# Fitting a minibinder to a charged helical surface on a terminase

This site posed a problem of mixed chemistry: a binder had to cover small hydrophobic patches while accommodating the lysine, arginine and aspartate side chains around them. The target was a terminase from a viral metagenome, possibly a single domain of it. All structures here were modelled, so every effect on binding is a prediction, not a measurement.

Target sequence: MQKIEERFLTLLRSNRLHAFYAAHRILDDIGTSVLYIAARELVSRARYLYITDTLEKAECANQMASQIVAVLDSRNQDVSELNADITKNLQMF

Starting binder, 82 residues: MDELLDEFFDLFGSGDFSSVDDVIDILLAILLELAKENGKNLEEQIDKIEEFLEKNKDLFKSPGNYEKIKEIVEDFVKELLK

Modelled complex:
Amino acid sequence: MQKIEERFLTLLRSNRLHAFYAAHRILDDIGTSVLYIAARELVSRARYLYITDTLEKAECANQMASQIVAVLDSRNQDVSELNADITKNLQMF
Amino acid sequence: MDELLDEFFDLFGSGDFSSVDDVIDILLAILLELAKENGKNLEEQIDKIEEFLEKNKDLFKSPGNYEKIKEIVEDFVKELLK
Repeated sequence: MQKIEERFLTLLRSNRLHAFYAAHRILDDIGTSVLYIAARELVSRARYLYITDTLEKAECANQMASQIVAVLDSRNQDVSELNADITKNLQMF
Repeated sequence: MDELLDEFFDLFGSGDFSSVDDVIDILLAILLELAKENGKNLEEQIDKIEEFLEKNKDLFKSPGNYEKIKEIVEDFVKELLK
């Protein structure tokens, strides 16, 4: 895994809004397999944050997952399961 | 571009941040954007950027350090974009 990819995941795992902004700036530099893993983690974490923390943080994580999915979709990846889970989260919120 | 940095300096000087981590994240996003806009290899630059932010972390804790922060950030950007 490249250094930029390790930093990307670290930014996302911080759960800080402005760390998501920094991660967003480098989406094009992140490999497809790492993006998929990151989106999957964020979808699961959004549900966890909704239950255990705040709606605001849950929505931020879910929205970041959606932005990653848009990049995956532009790379012709199958995003149907991720989109379904993102939608399920929005219905829960 | 000067516009991104000027916006950061204005926001920092206002003191309208909840934590030093927020300030550092915002500046990181700007430095990454500037490096990308100027054709820099982010894999090569990310360690240098993060070292700069960590080395100066205590300065970002107070808006009273505005003049020093402006100096060190502008100098770092010049070196980054060489």

The binder presented its second and third helices to the target. Every swap was made in the binder, and each step was built on the running best and compared with it.

## Step 1: leucine in place of Glu43, glutamate in place of Asp47

On helix 3, Glu43 lay against target Gln2 and Lys3 and hydrogen-bonded to the backbone of Lys3 and Ile4, while Asp47 formed a salt bridge with Lys3. The modelled interface deteriorated. Leu43 touched only target Ile4, Glu47 hardly reached Lys3, and two polar links from helix 2 disappeared. Leucine's side chain cannot hydrogen-bond, a plausible cost, though the swaps were not separated.

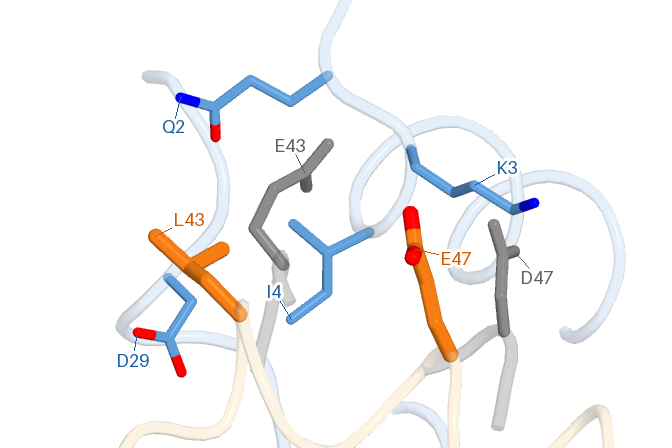
Leucine in place of Glu43 and glutamate in place of Asp47 near target Gln2, Lys3, Ile4 and Asp29, with old side chains gray, new ones orange and target residues blue. Here and below, any dashes link polar atoms that lie close in one sampled model; the text goes by what most predictions agree on, which may be fewer bonds.

## Step 2: glutamate in place of Asp25

Asp25, on helix 2, paired with target Arg16, rested against His18 and Ala19, and hydrogen-bonded to the Ala19 backbone. By the model, the variant was far less likely to bind. No reliable pose emerged. Since the charge was unchanged, the extra methylene probably carried the carboxylate out of position.

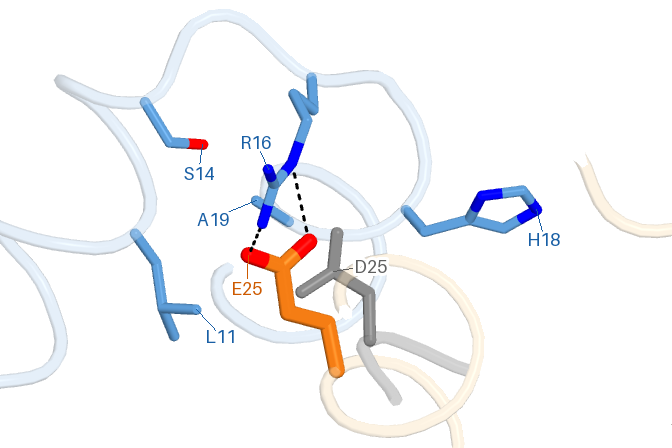
Glutamate in place of Asp25, with target Leu11, Ser14, Arg16, His18 and Ala19.

## Step 3: threonine in place of Ile30, glutamate in place of Lys78

Neither Ile30 on helix 2 nor Lys78 on helix 4 had a lasting contact with the target. The modelled interface improved, and this became the running best. The new residues also stayed clear of the target, but binder Leu42 now met target Ile26. Any benefit was presumably indirect and could not be assigned to either swap.

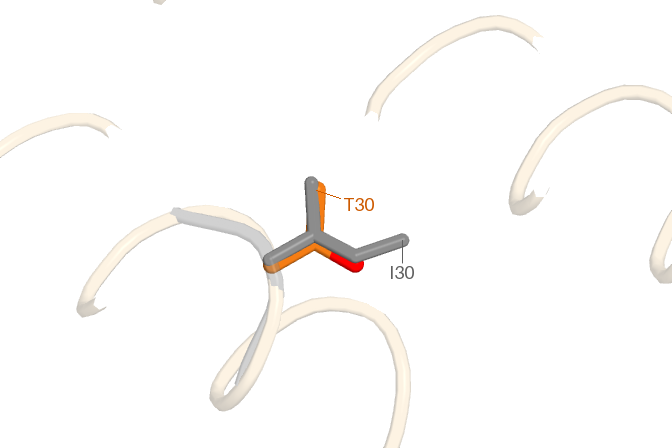
Threonine in place of Ile30, with no target residue near enough to draw.

## Step 4: proline in place of Leu32

Leu32, within helix 2, made a hydrophobic contact with target Ile26. Predicted binding became far less likely, and the model could not settle on a complex. Proline lacks the amide hydrogen that a helix needs, so it probably distorted helix 2 as well as removing leucine's reach.

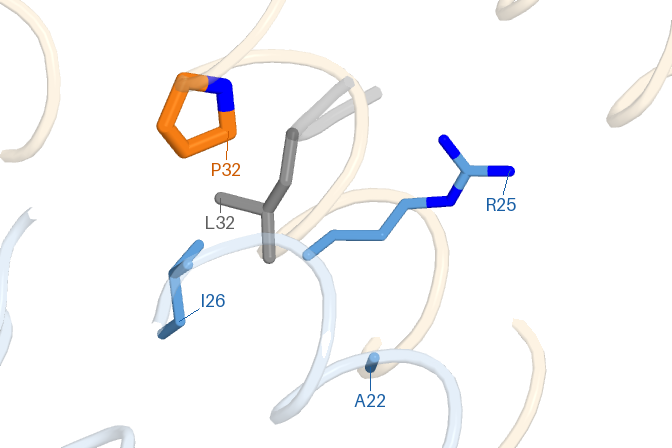
Proline in place of Leu32, near target Ala22, Arg25 and Ile26.

## Step 5: tryptophan in place of Leu28, glutamine in place of Leu32, arginine in place of Lys36

Leu28 touched target Leu11 and Ala22, and Leu32 touched target Ile26. Lys36 bonded to the backbone of target Arg25 and paired with Asp29. The modelled interface deteriorated sharply. Arg36 kept both links, but Trp28 lay against target Ile4, Arg7 and Ile26, and Gln32 only grazed Ile4. Binder Asp25 lost its hold on target His18 and Ala19, suggesting that the bulky ring or the polar glutamine had shifted helix 2.

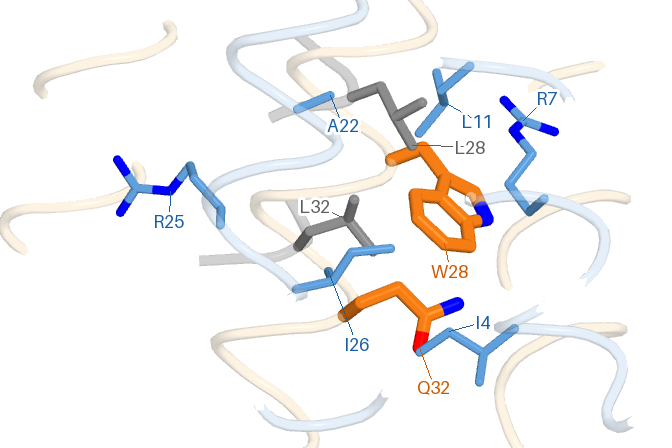
Tryptophan in place of Leu28 and glutamine in place of Leu32, with target Ile4, Arg7, Leu11, Ala22, Arg25 and Ile26.

## Step 6: glycine in place of Ala29

The methyl group of Ala29, on helix 2, sat against target Ala22. The modelled interface improved greatly, giving a new running best. Gly29 made a backbone hydrogen bond to target Arg25, and binder Asp22 settled against target His18, although Leu28 lost target Ala22. Glycine usually destabilizes a helix, but here removing the methyl may have let the two helices sit closer.

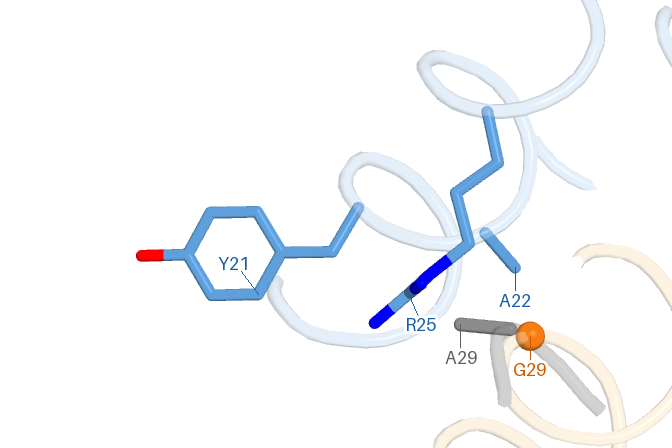
Glycine in place of Ala29, facing target Tyr21, Ala22 and Arg25.

## Step 7: leucine in place of Ile26, arginine in place of Leu32

Binder Ile26 leaned on target His18, and Leu32 on the target's own Ile26. The model judged this pair much less likely to bind and gave no dependable pose. A charge on the hydrophobic patch was a likely burden, though the other swap may have contributed.

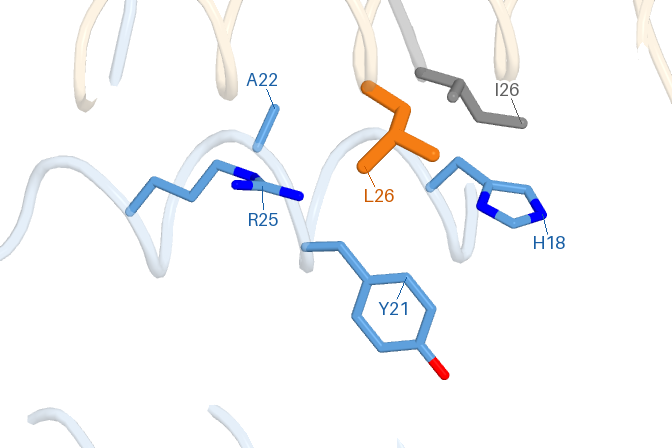
Leucine in place of Ile26, laid onto the earlier design's pose beside target His18, Tyr21, Ala22 and Arg25.

## Step 8: lysine in place of Asp16

Asp16 occupied a binder loop, with no persistent target partner. The modelled interface was essentially unchanged, and the swap was not kept. Lys16 found no partner either, which probably explained why reversing the charge mattered so little.

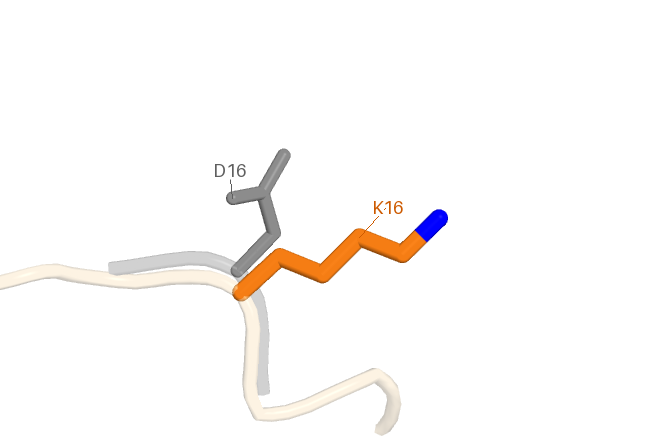
Lysine in place of Asp16, with no target residue within drawing range.

## Step 9: glutamate in place of Asp21, lysine in place of Leu28

On helix 2, Asp21 touched target Arg16 and Leu28 touched target Leu11. A steep deterioration of the modelled interface followed. Glu21 still reached Arg16, but Lys28 scarcely met Leu11, and Gly29 lost its hydrogen bond. Binder Asp47 gained a salt bridge with target Arg7 while slipping off Lys3. Lysine beside a hydrophobic partner seemed the likelier cause, but was not tested alone.

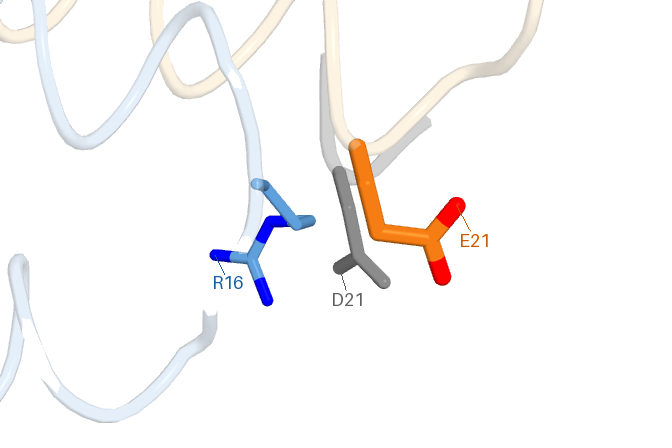
Glutamate in place of Asp21, next to target Arg16.

## Step 10: tryptophan in place of Lys36, glutamine in place of Glu50

Lys36 linked helix 2 to target Asp29 and the Arg25 backbone, while Glu50 on helix 3 paired with target Arg7. Binding was far less likely, by the model, which found no trustworthy placement. Both replacements were neutral, so losing two salt bridges together was a reasonable explanation.

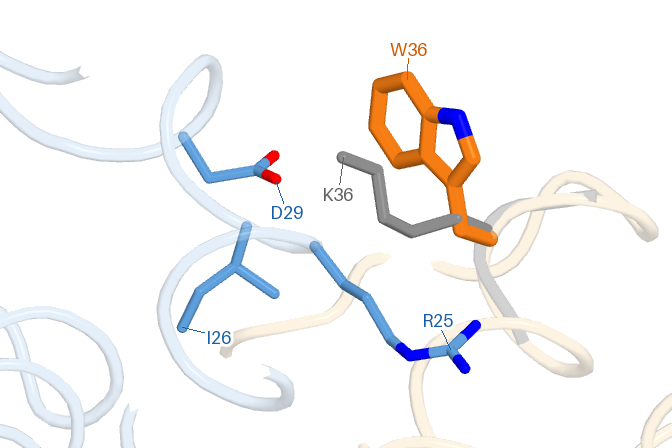
Tryptophan in place of Lys36, laid onto the earlier design's pose near target Arg25, Ile26 and Asp29.

## Step 11: leucine in place of Ile26

Binder Ile26 rested against target His18. With this swap alone, the modelled interface deteriorated. Leu26 only brushed His18, Gly29 lost its bond to target Arg25, and Ile46 left target Arg7. Leucine has isoleucine's volume but branches farther out, so its shape may have disturbed the seating of helix 2.

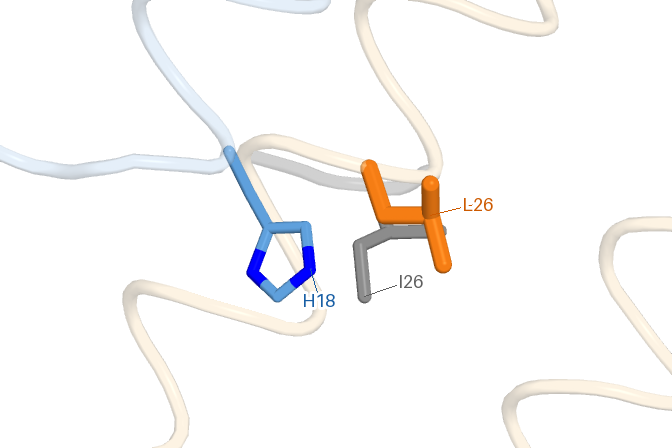
Leucine in place of Ile26, beside target His18.

## Step 12: glutamate in place of Asp22, arginine in place of Leu32, phenylalanine in place of Asp47

Asp22 contacted target His18, Leu32 covered target Ile26, and Asp47 paired with target Lys3. The variant came out much less likely to bind in the model, with no well-defined pose. It put a charge on the hydrophobic patch and took one away from Lys3, either of which could have been costly.

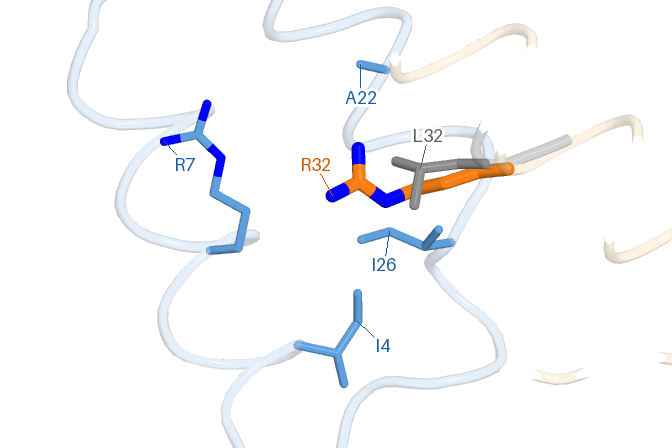
Arginine in place of Leu32, laid onto the earlier design's pose with target Ile4, Arg7, Ala22 and Ile26.

## Step 13: leucine in place of Asp22, valine in place of Ile26, isoleucine in place of Leu28

Binder Asp22 and Ile26 both touched target His18, and Leu28 met target Leu11. The predicted likelihood of binding fell steeply, leaving no credible complex to inspect. Losing an acid near His18 or adding a branch close to the backbone at position 28 might have mattered, but the cause remained unresolved.

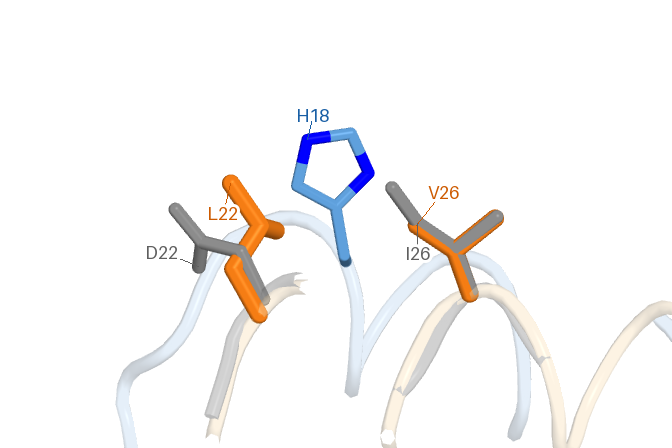
Leucine in place of Asp22 and valine in place of Ile26, laid onto the earlier design's pose by target His18.

## Step 14: tyrosine in place of Gly29

Gly29 hydrogen-bonded through its backbone to target Arg25. The modelled interface deteriorated severely. Tyr29 reached target Leu11, Ala22, Ala23 and Ile26, but the hydrogen bond was gone and binder Leu42 left target Ile26. Glycine had outdone both alanine and tyrosine, suggesting that close approach mattered more here than added contacts.

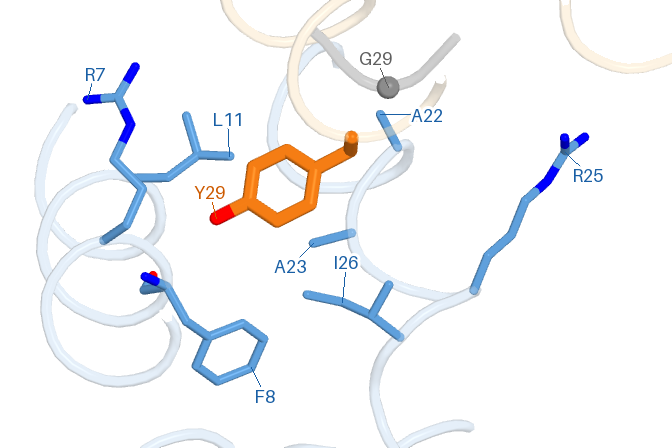
Tyrosine in place of Gly29, among target Arg7, Phe8, Leu11, Ala22, Ala23, Arg25 and Ile26.

## Step 15: arginine in place of Glu43

Glu43 touched target Gln2 and Lys3 and bonded to the backbone of Lys3 and Ile4. The model rated the variant less likely to bind. Arg43 paired with target Glu5 and hydrogen-bonded to Gln2 and the Asp29 backbone. However, binder Lys36 lost its salt bridge, and Leu42 left target Ile4 and Ile26. Like leucine, arginine cannot accept hydrogen bonds from backbone amides, which was probably glutamate's job at the start of this target helix.

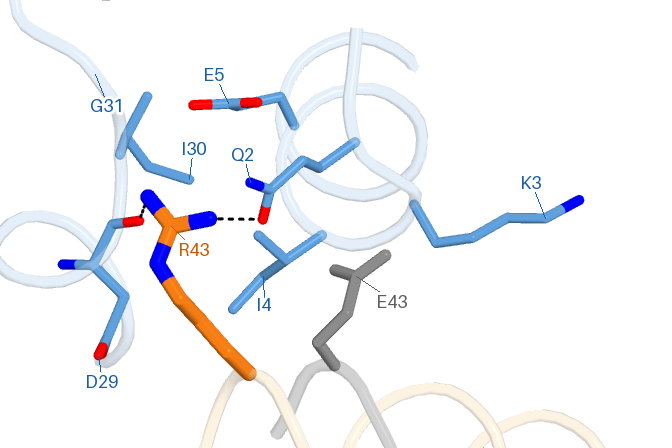
Arginine in place of Glu43, with target Gln2, Lys3, Ile4, Glu5, Asp29, Ile30 and Gly31.

## Step 16: lysine in place of Glu33, methionine in place of Lys36

On helix 2, Glu33 paired with target Arg25, while Lys36 held that residue's backbone and target Asp29. There was a large deterioration in the modelled interface. Lys33 put positive charge beside Arg25, Met36 barely engaged the target, and Gly29 lost its hydrogen bond. Repulsion and lost pairing probably both contributed.

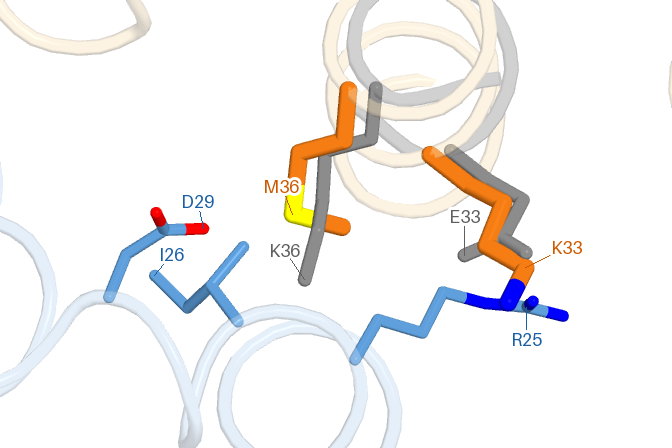
Lysine in place of Glu33 and methionine in place of Lys36, near target Arg25, Ile26 and Asp29.

## Step 17: glutamate in place of Asp6, serine in place of Ile26, lysine in place of Gly64

Asp6 on helix 1 and Gly64 in a loop had no regular target contacts, while binder Ile26 touched target His18. The modelled interface improved, and all three swaps entered the running best. Glu6 and Lys64 stayed off the target, and Ser26 only skimmed His18. Binder Phe17 now met His18 and Lys36 lay against target Asp29, although Gly29 lost its bond and Leu42 left target Ile26. Serine may have made room around His18, but its part was not isolated.

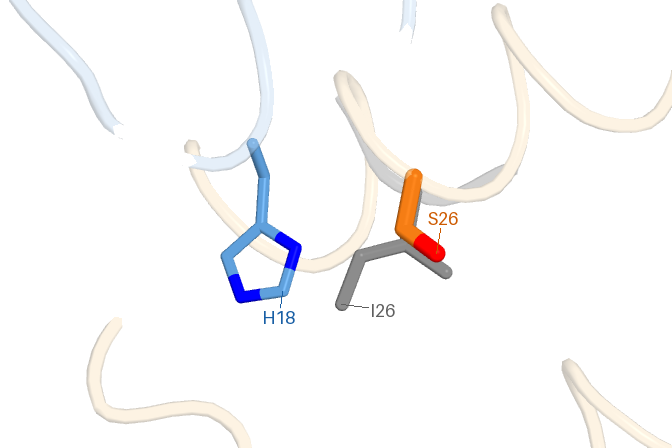
Serine in place of Ile26, beside target His18.

## Step 18: glutamate in place of Asp21, lysine in place of Leu28

In the updated running best, Asp21 still touched target Arg16 and Leu28 still touched target Leu11. By the model, the variant was far less likely to bind. No convincing pose was found. As in step 9, a charge facing Leu11 was the more plausible cause.

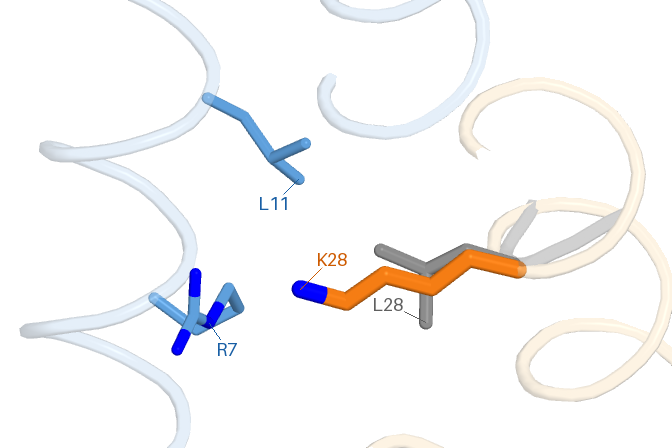
Lysine in place of Leu28, laid onto the earlier design's pose near target Arg7 and Leu11.

## The resulting design

The overall best came from step 17 and carried Glu6, Ser26, Gly29, Thr30, Lys64 and Glu78. Its interface was modelled with confidence, and it was predicted to be far more likely to bind than the starting design.

Final binder: MDELLEEFFDLFGSGDFSSVDDVIDSLLGTLLELAKENGKNLEEQIDKIEEFLEKNKDLFKSPKNYEKIKEIVEDFVEELLK

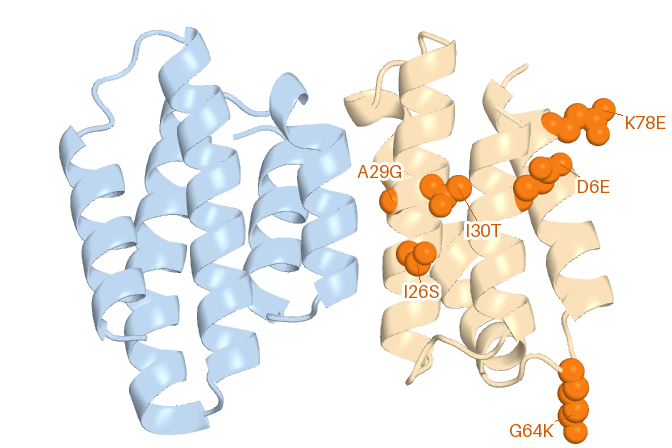
The whole final complex, with the target pale blue, the binder pale orange and side chains that differ from the start as orange spheres.

## What this target wanted from a binder

The predictions favored acidic binder residues facing the target's basic ones: Asp21 and Asp25 at Arg16, Glu33 at Arg25, Asp47 at Lys3 and Glu50 at Arg7. Binder Lys36 supplied the opposite charge for target Asp29, and Glu43 held the backbone of target Lys3 and Ile4. Length counted as well as charge at position 25, where glutamate could not stand in for aspartate.

Between these polar anchors, the model favored aliphatic side chains, with binder Leu28 on target Leu11, Leu32 on target Ile26, and Leu42 and Ile46 around target Ile4. Binder Phe17 and Asp22 met target His18. The clearest single preference was for glycine at binder position 29, even though its hydrogen bond did not persist. Position 26 accommodated serine, in company with other swaps, but fared worse with leucine.

The predictions argued against bulk at binder position 29, proline within helix 2, and arginine at position 43. With less certainty, because those swaps came in groups, they also disfavored charged or polar residues at positions 28 and 32, positive charge facing target Arg25, and neutral replacements for the salt-bridge partners.